Changes to a minibinder for the NAD/NADP transhydrogenase alpha subunit

The target is the NAD/NADP transhydrogenase alpha subunit, or a portion of it: MPAVNFKLRWPDGQEMSGYSPSTIIYEHLCAGSSYALEDFILRAENALNAASERVKDVKGFYCSSAMDTLSALRYHARGFEGGQVQILDMQTAHAGQVNSGWSSF

The starting binder, which is the first baseline: SSDDDDFNLKDALKKLKDLKDELEDVSENELAKIMIKHVDEPIPHVQKALDEDAPEEKQEDLYEVAMFSIPNKKENLEILKKS

Nothing here is measured in a laboratory; every structure and every effect is a computed prediction.

1. Following two binder changes, V to H at position 65 and F to P at position 68, the complex is predicted to be about equally stable. H65 still rests against target F61 and C63 and adds a hydrogen bond to the backbone of target Y62. P68 keeps target Y19 but trades V98 for W102. Gains and losses may cancel, and the baseline stands.

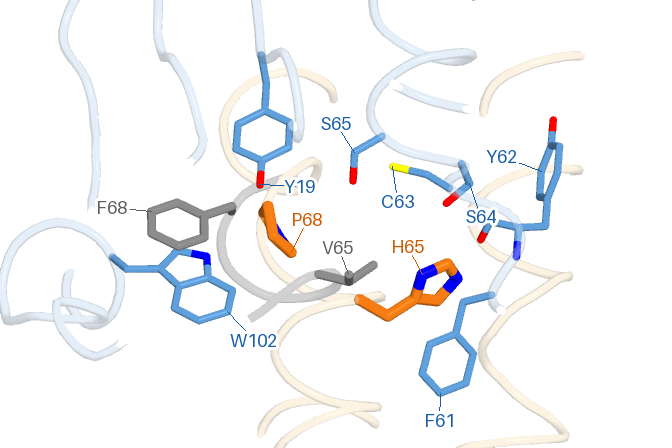
V to H at position 65 and F to P at position 68 near target Y19, F61, Y62, C63 and W102, with old side chains gray, new ones orange and target residues blue. Throughout, dashed lines are the polar contacts of just the one model drawn; the text goes by what most predictions agree on, which may be fewer bonds.

2. The form with P to D at position 42 is predicted to grip the target more tightly. The proline, in the binder's second helix, has no lasting contact, whereas aspartate hydrogen-bonds to target S64. Binder I79 also meets target H76. A carboxylate is a good acceptor for a serine hydroxyl, which probably explains the gain. This candidate becomes the baseline.

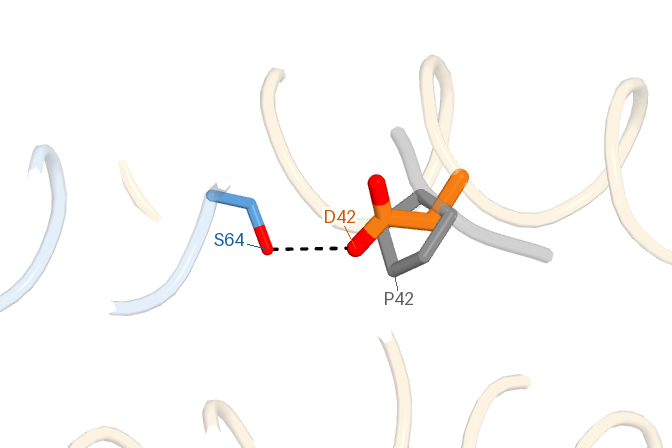
P to D at position 42, with target S64.

3. If the binder undergoes I to H at position 34 and D to Q at position 61, its complex is expected to form far less readily. In the baseline, I34 lies against target S71 and D61 forms a salt bridge with target K59. Histidine is more polar than isoleucine and glutamine lacks aspartate's charge, so either could be responsible, but the candidate has no reliable modelled placement to inspect. Both changes are dropped.

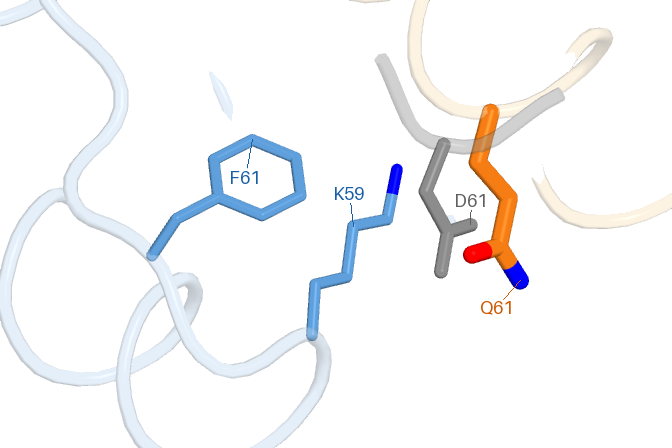
D to Q at position 61, with target K59 and F61.

4. The next candidate carries D to M at position 5, H to T at position 38 and L to F at position 62. Judged against the baseline, its predicted hold is firmer. The smaller T38 gives up target M67 but keeps S64 and the hydrogen bond to D68. F62, in the third helix, meets target F61 as leucine did, now ring against ring, and binder K58 gains a hydrogen bond to the backbone of target K59. Position 5 stays out of steady contact. The credit cannot be divided, and all three changes enter the baseline.

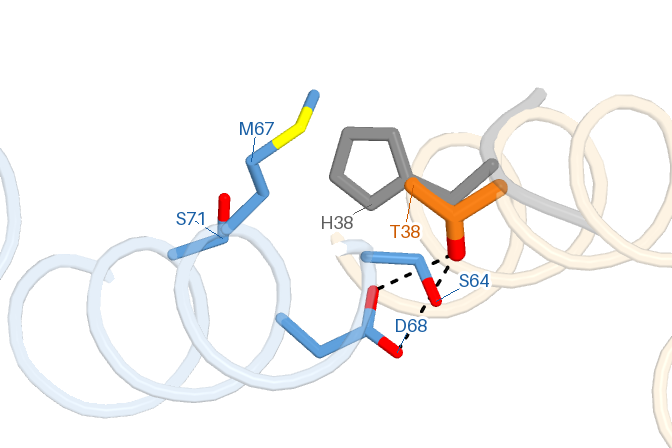
H to T at position 38, with target S64, M67, D68 and S71.

5. With D to E at position 61, F to W at position 62 and I to V at position 79, the binder is predicted to engage the target less strongly. E61 keeps its charge yet loses the salt bridge to target K59, suggesting that side-chain length matters, and binder K58 loses its backbone hydrogen bond too. W62 still meets target F61, while the shorter V79 only grazes target Q14 and H76. The baseline is retained.

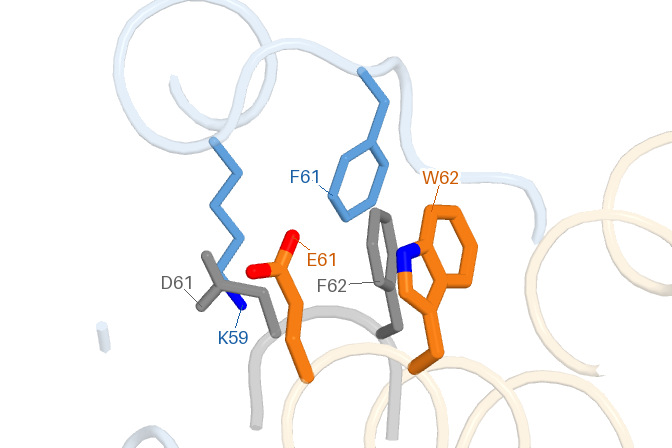
D to E at position 61 and F to W at position 62, with target K59 and F61.

6. Following M to Y at position 67, P to L at position 71 and K to N at position 73, the modelled complex is much less stable. Y67 spreads over target V98, G101, W102 and F105, and L71 reaches F105 as well. N73, however, offers target D68 only a hydrogen bond where lysine made a salt bridge. That lost charge pair may outweigh the added packing, although it is not tested alone. The candidate is set aside.

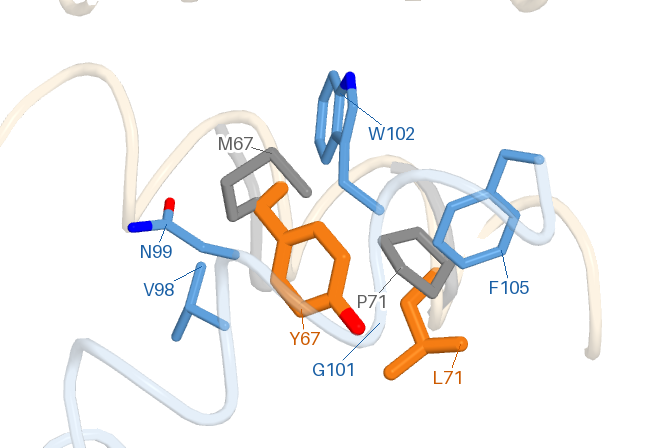
M to Y at position 67 and P to L at position 71, with target V98, G101, W102 and F105.

7. The form with S to D at position 69 is predicted to grip less tightly. Serine makes a backbone hydrogen bond to target S65. Aspartate keeps it and adds further bonds to that residue, but brings a negative charge close to target D68, while binder E75 loses its hydrogen bond to target S17. Repulsion plausibly costs more than the new bonds repay, and S69 stays.

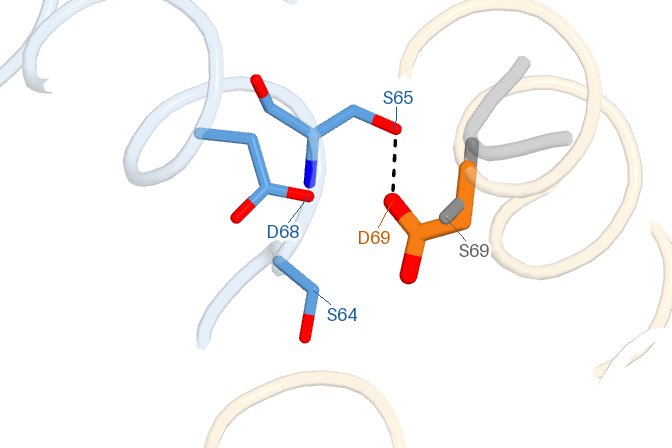
S to D at position 69, with target S64, S65 and D68.

8. If the binder undergoes I to G at position 34, E to D at position 41 and F to Y at position 68, the complex is expected to form less readily. G34 loses the contact with target S71, and glycine also tends to destabilize helices. Position 41 goes from marginal contact to nothing steady. Y68 retains target Y19 but loses V98. Thinner packing is a likely cause, and none of these changes is kept.

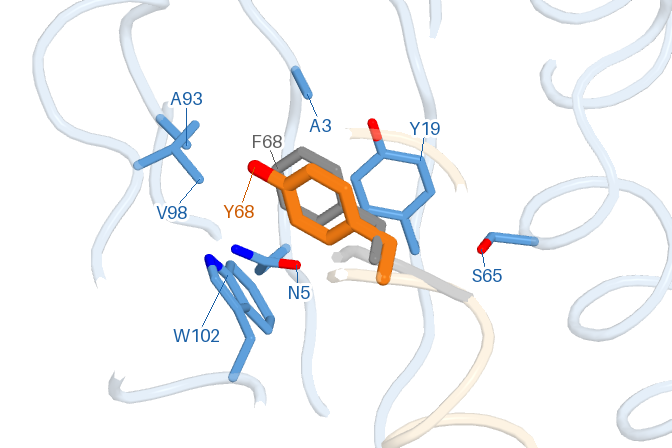
F to Y at position 68, with target N5, Y19, V98 and W102.

9. With M to F at position 35 and I to Y at position 79, the predicted hold is firmer than the baseline's. F35 settles against target D68, which methionine hardly reaches, and Y79 adds target Q14 to the existing H76 contact. The broad rings seem to fill space the earlier side chains leave open. Elsewhere, binder K15 meets target F105 and binder S69 hydrogen-bonds to target D68. Both changes are carried forward.

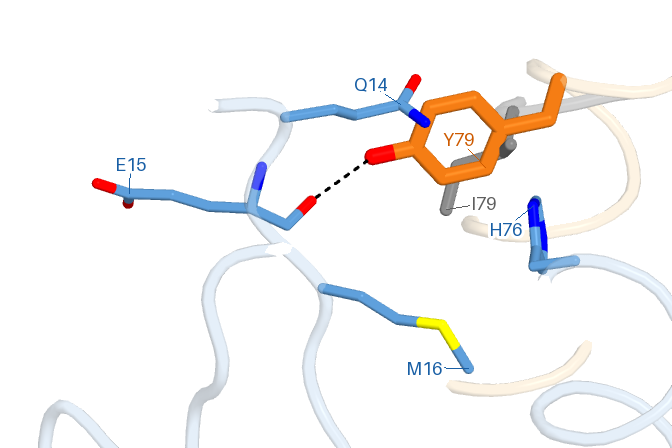
I to Y at position 79, with target Q14, E15, M16 and H76.

10. A candidate with E to D at position 30, F to A at position 68 and S to D at position 69 is predicted to engage the target about as strongly as the baseline. D30 preserves the salt bridge with target R78. A68 keeps target Y19 but gives up N5 and V98, and D69 again sits near the like charge of target D68. The binder shifts, gaining contacts with target C63 and S17, which may offset the repulsion. The baseline is unchanged.

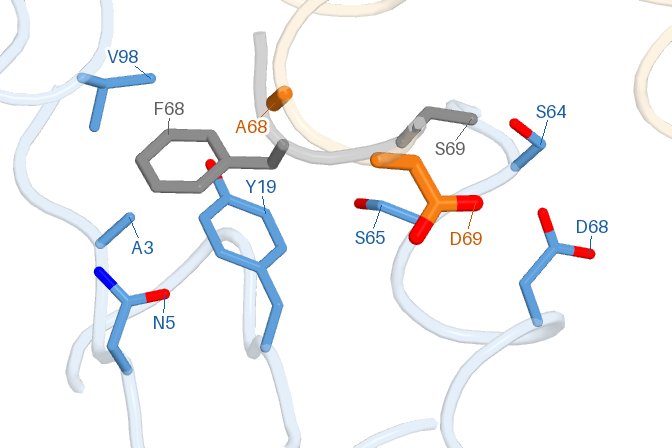
F to A at position 68 and S to D at position 69, with target N5, Y19, S65, D68 and V98.

11. Following E to A at position 30 and K to V at position 58, the complex is predicted to be far less stable. In the baseline, E30 pairs with target R78 and K58 hydrogen-bonds to the backbone of target K59. Neither nonpolar replacement can supply such a side-chain bond. No dependable arrangement emerges for this candidate, so the explanation is tentative, and both changes are discarded.

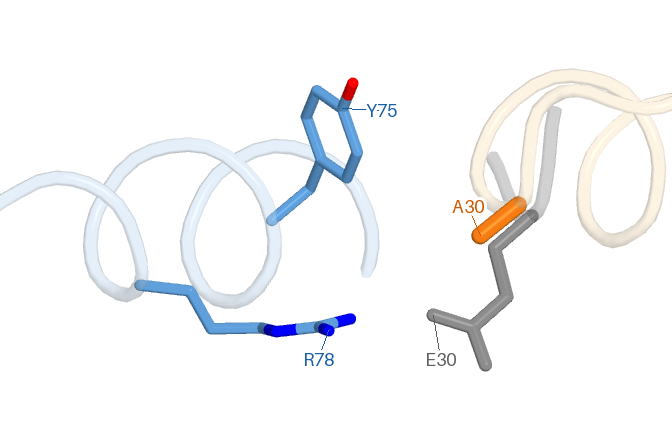
E to A at position 30, with target Y75 and R78.

12. The form with Y to I at position 63, M to L at position 67 and N to L at position 76 is predicted to grip much less tightly. I63 loses a faint contact with target W102, and L67 loses methionine's packing against target V98 and W102. L76 exchanges a hydrogen bond to target H76 for contact with target M16 and A72, apparently too little compensation. The baseline stands.

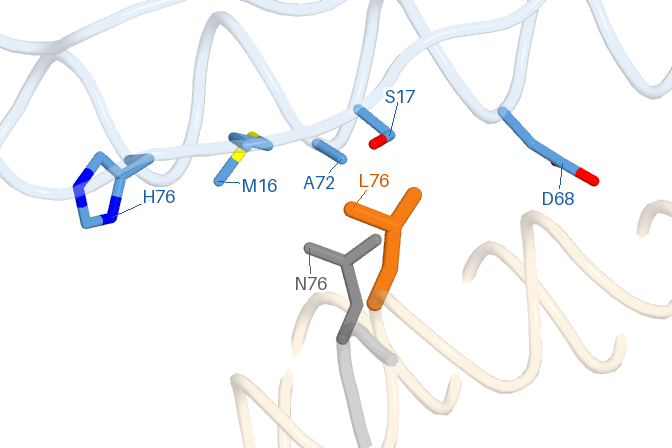
N to L at position 76, with target M16, A72 and H76.

13. If the binder undergoes K to L at position 15, its complex is expected to form less readily. This lysine, in the first helix, lies against target F105, whereas leucine finds no steady partner. Lysine's longer, flexible chain may be what reaches the ring, so a more hydrophobic residue brings no benefit. K15 is kept.

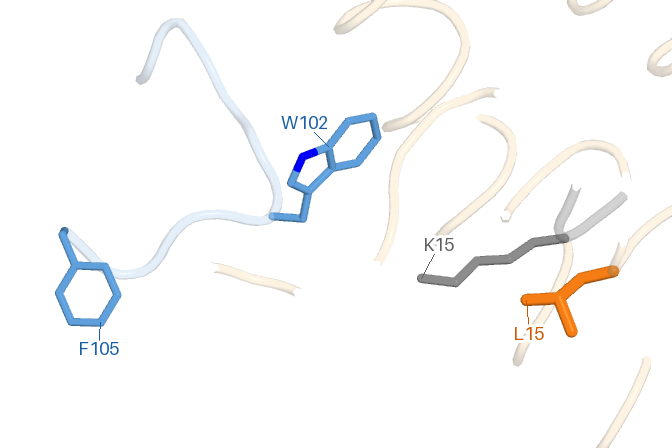
K to L at position 15, with target W102 and F105.

14. With F to I at position 62, P to W at position 71 and L to I at position 80, the predicted hold is looser than the baseline's. I62 still touches target F61, but W71, despite its size, keeps only W102 of proline's two target partners, losing F105. I80 no longer meets target Y75, perhaps because isoleucine branches closer to the backbone. Binder hydrogen bonds to target S65 also disappear. The candidate is not adopted.

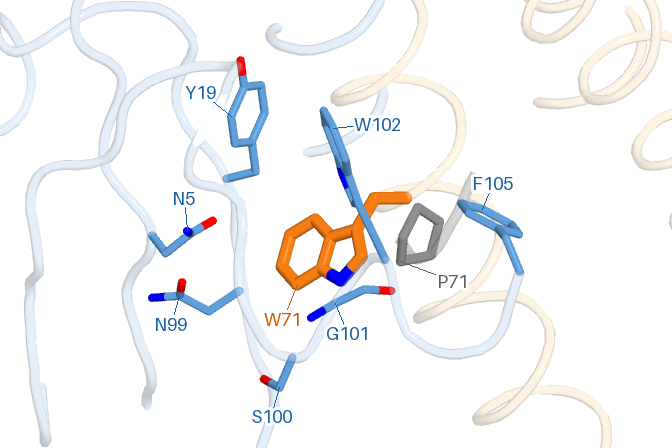
P to W at position 71, with target Y19, W102 and F105.

15. Given F to A at position 68, E to K at position 75 and Y to M at position 79, the binder is predicted to engage the target more strongly. A68 keeps only target Y19, and M79 only target H76. K75 leaves glutamate's partner, the backbone of target S17, to lie along target V98 and hydrogen-bond to the backbone of N99. The binder shifts, as in the earlier candidate with A68, bringing its P71 against target V98. Removing the ring may permit this seating, though no change is isolated. All three join the baseline.

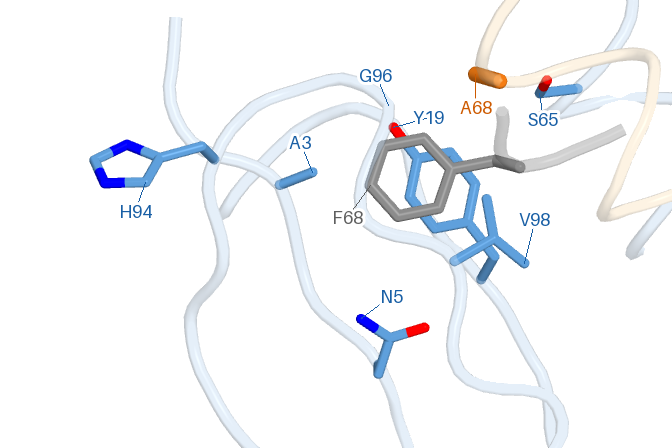
F to A at position 68, with target N5, Y19 and V98.

16. Following E to D at position 30 and E to G at position 41, the modelled complex is less stable. D30 forms a salt bridge with target R78, which glutamate only brushes in this baseline, and position 41 has no steady contact either way. These contacts do not explain the decline. Glycine may loosen the second helix, and binder N72 loses hydrogen bonds to target S65 and T69. Neither change is kept.

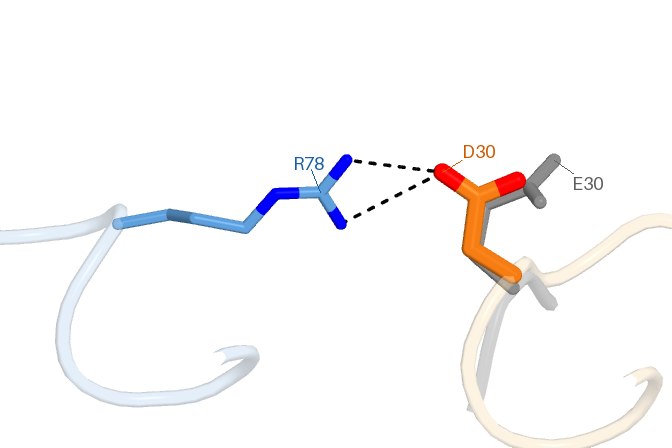
E to D at position 30, with target R78.

17. The form with L to I at position 50, S to D at position 69 and E to A at position 78 is predicted to grip far less tightly. Positions 50 and 78 make no steady contact before or after. D69 loses serine's hydrogen bond to target S64 and again approaches target D68. The binder shifts, and its N72 and P71 lose their target partners. Repulsion probably contributes, but the other changes may matter too. The baseline is retained.

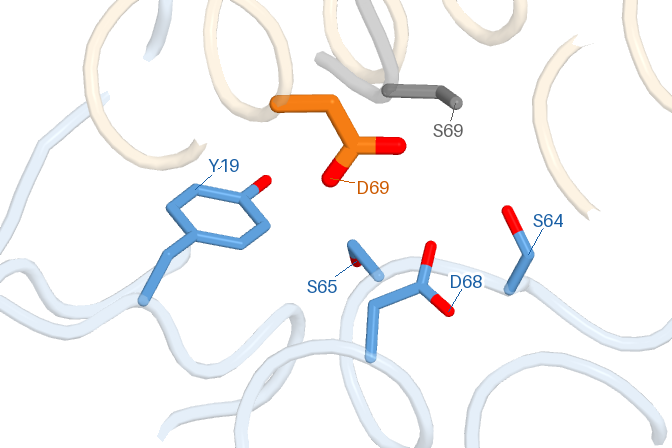
S to D at position 69, with target S64, S65 and D68.

18. If the binder undergoes E to D at position 64, V to L at position 65 and K to R at position 75, the complex is expected to form more readily. D64 keeps target A95 but loses a salt bridge to target K59, and L65 retains target F61 and C63. R75 lies across target S17 and G18 and hydrogen-bonds to the backbones of both G18 and N99. Arginine's multiple donors suit backbone carbonyls, making it a plausible but unproven source of the gain. All three changes are adopted.

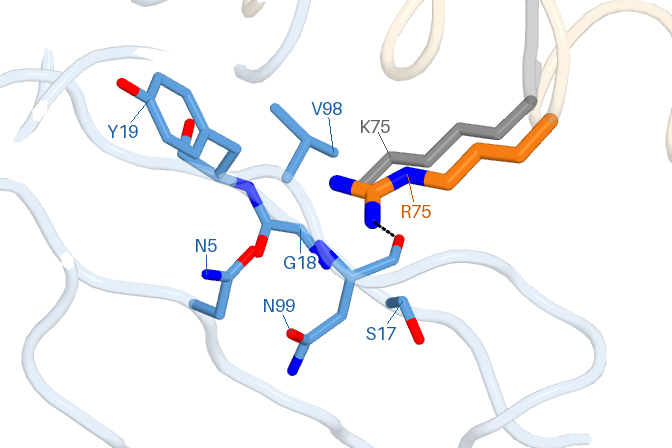
K to R at position 75, with target S17, G18, V98 and N99.

This candidate is the best overall, with a confidently modelled interface and much stronger predicted binding than the start: SSDDMDFNLKDALKKLKDLKDELEDVSENELAKIFIKTVDEDIPHVQKALDEDAPEEKQEDFYDLAMASIPNKKRNLEMLKKS

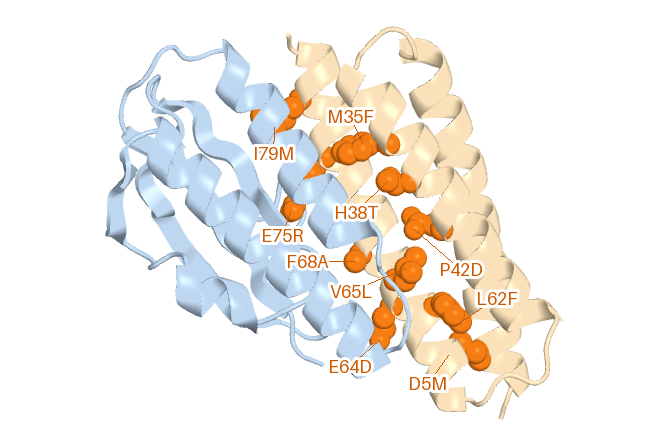
The whole final complex, with the target pale blue, the binder pale orange and side chains that differ from the start as orange spheres.

The predictions favor an interface carried by the binder's second and third helices. They favor acidic binder residues at 30 and 61 for target R78 and K59, and aspartate at 42 for target S64. Lysines at 58 and 73 suit the target's K59 backbone and D68, threonine at 38 also bonds to D68, and arginine at 75 suits the backbone of target G18 and N99.

For packing, they favor binder F62 and L65 against target F61, L31 and L80 against target Y75, I34 against target S71, F35 against target D68, and M79 against target M16 and H76. Alanine is enough at binder position 68, beside target Y19. Many of these preferences come from grouped changes and remain provisional.

The predictions argue against aspartate at binder position 69 beside target D68, glycine in the second helix, and removing the charges at 30, 58, 61 or 73. Added bulk or extra hydrogen bonds appear to help only when the surrounding pairings remain favorable.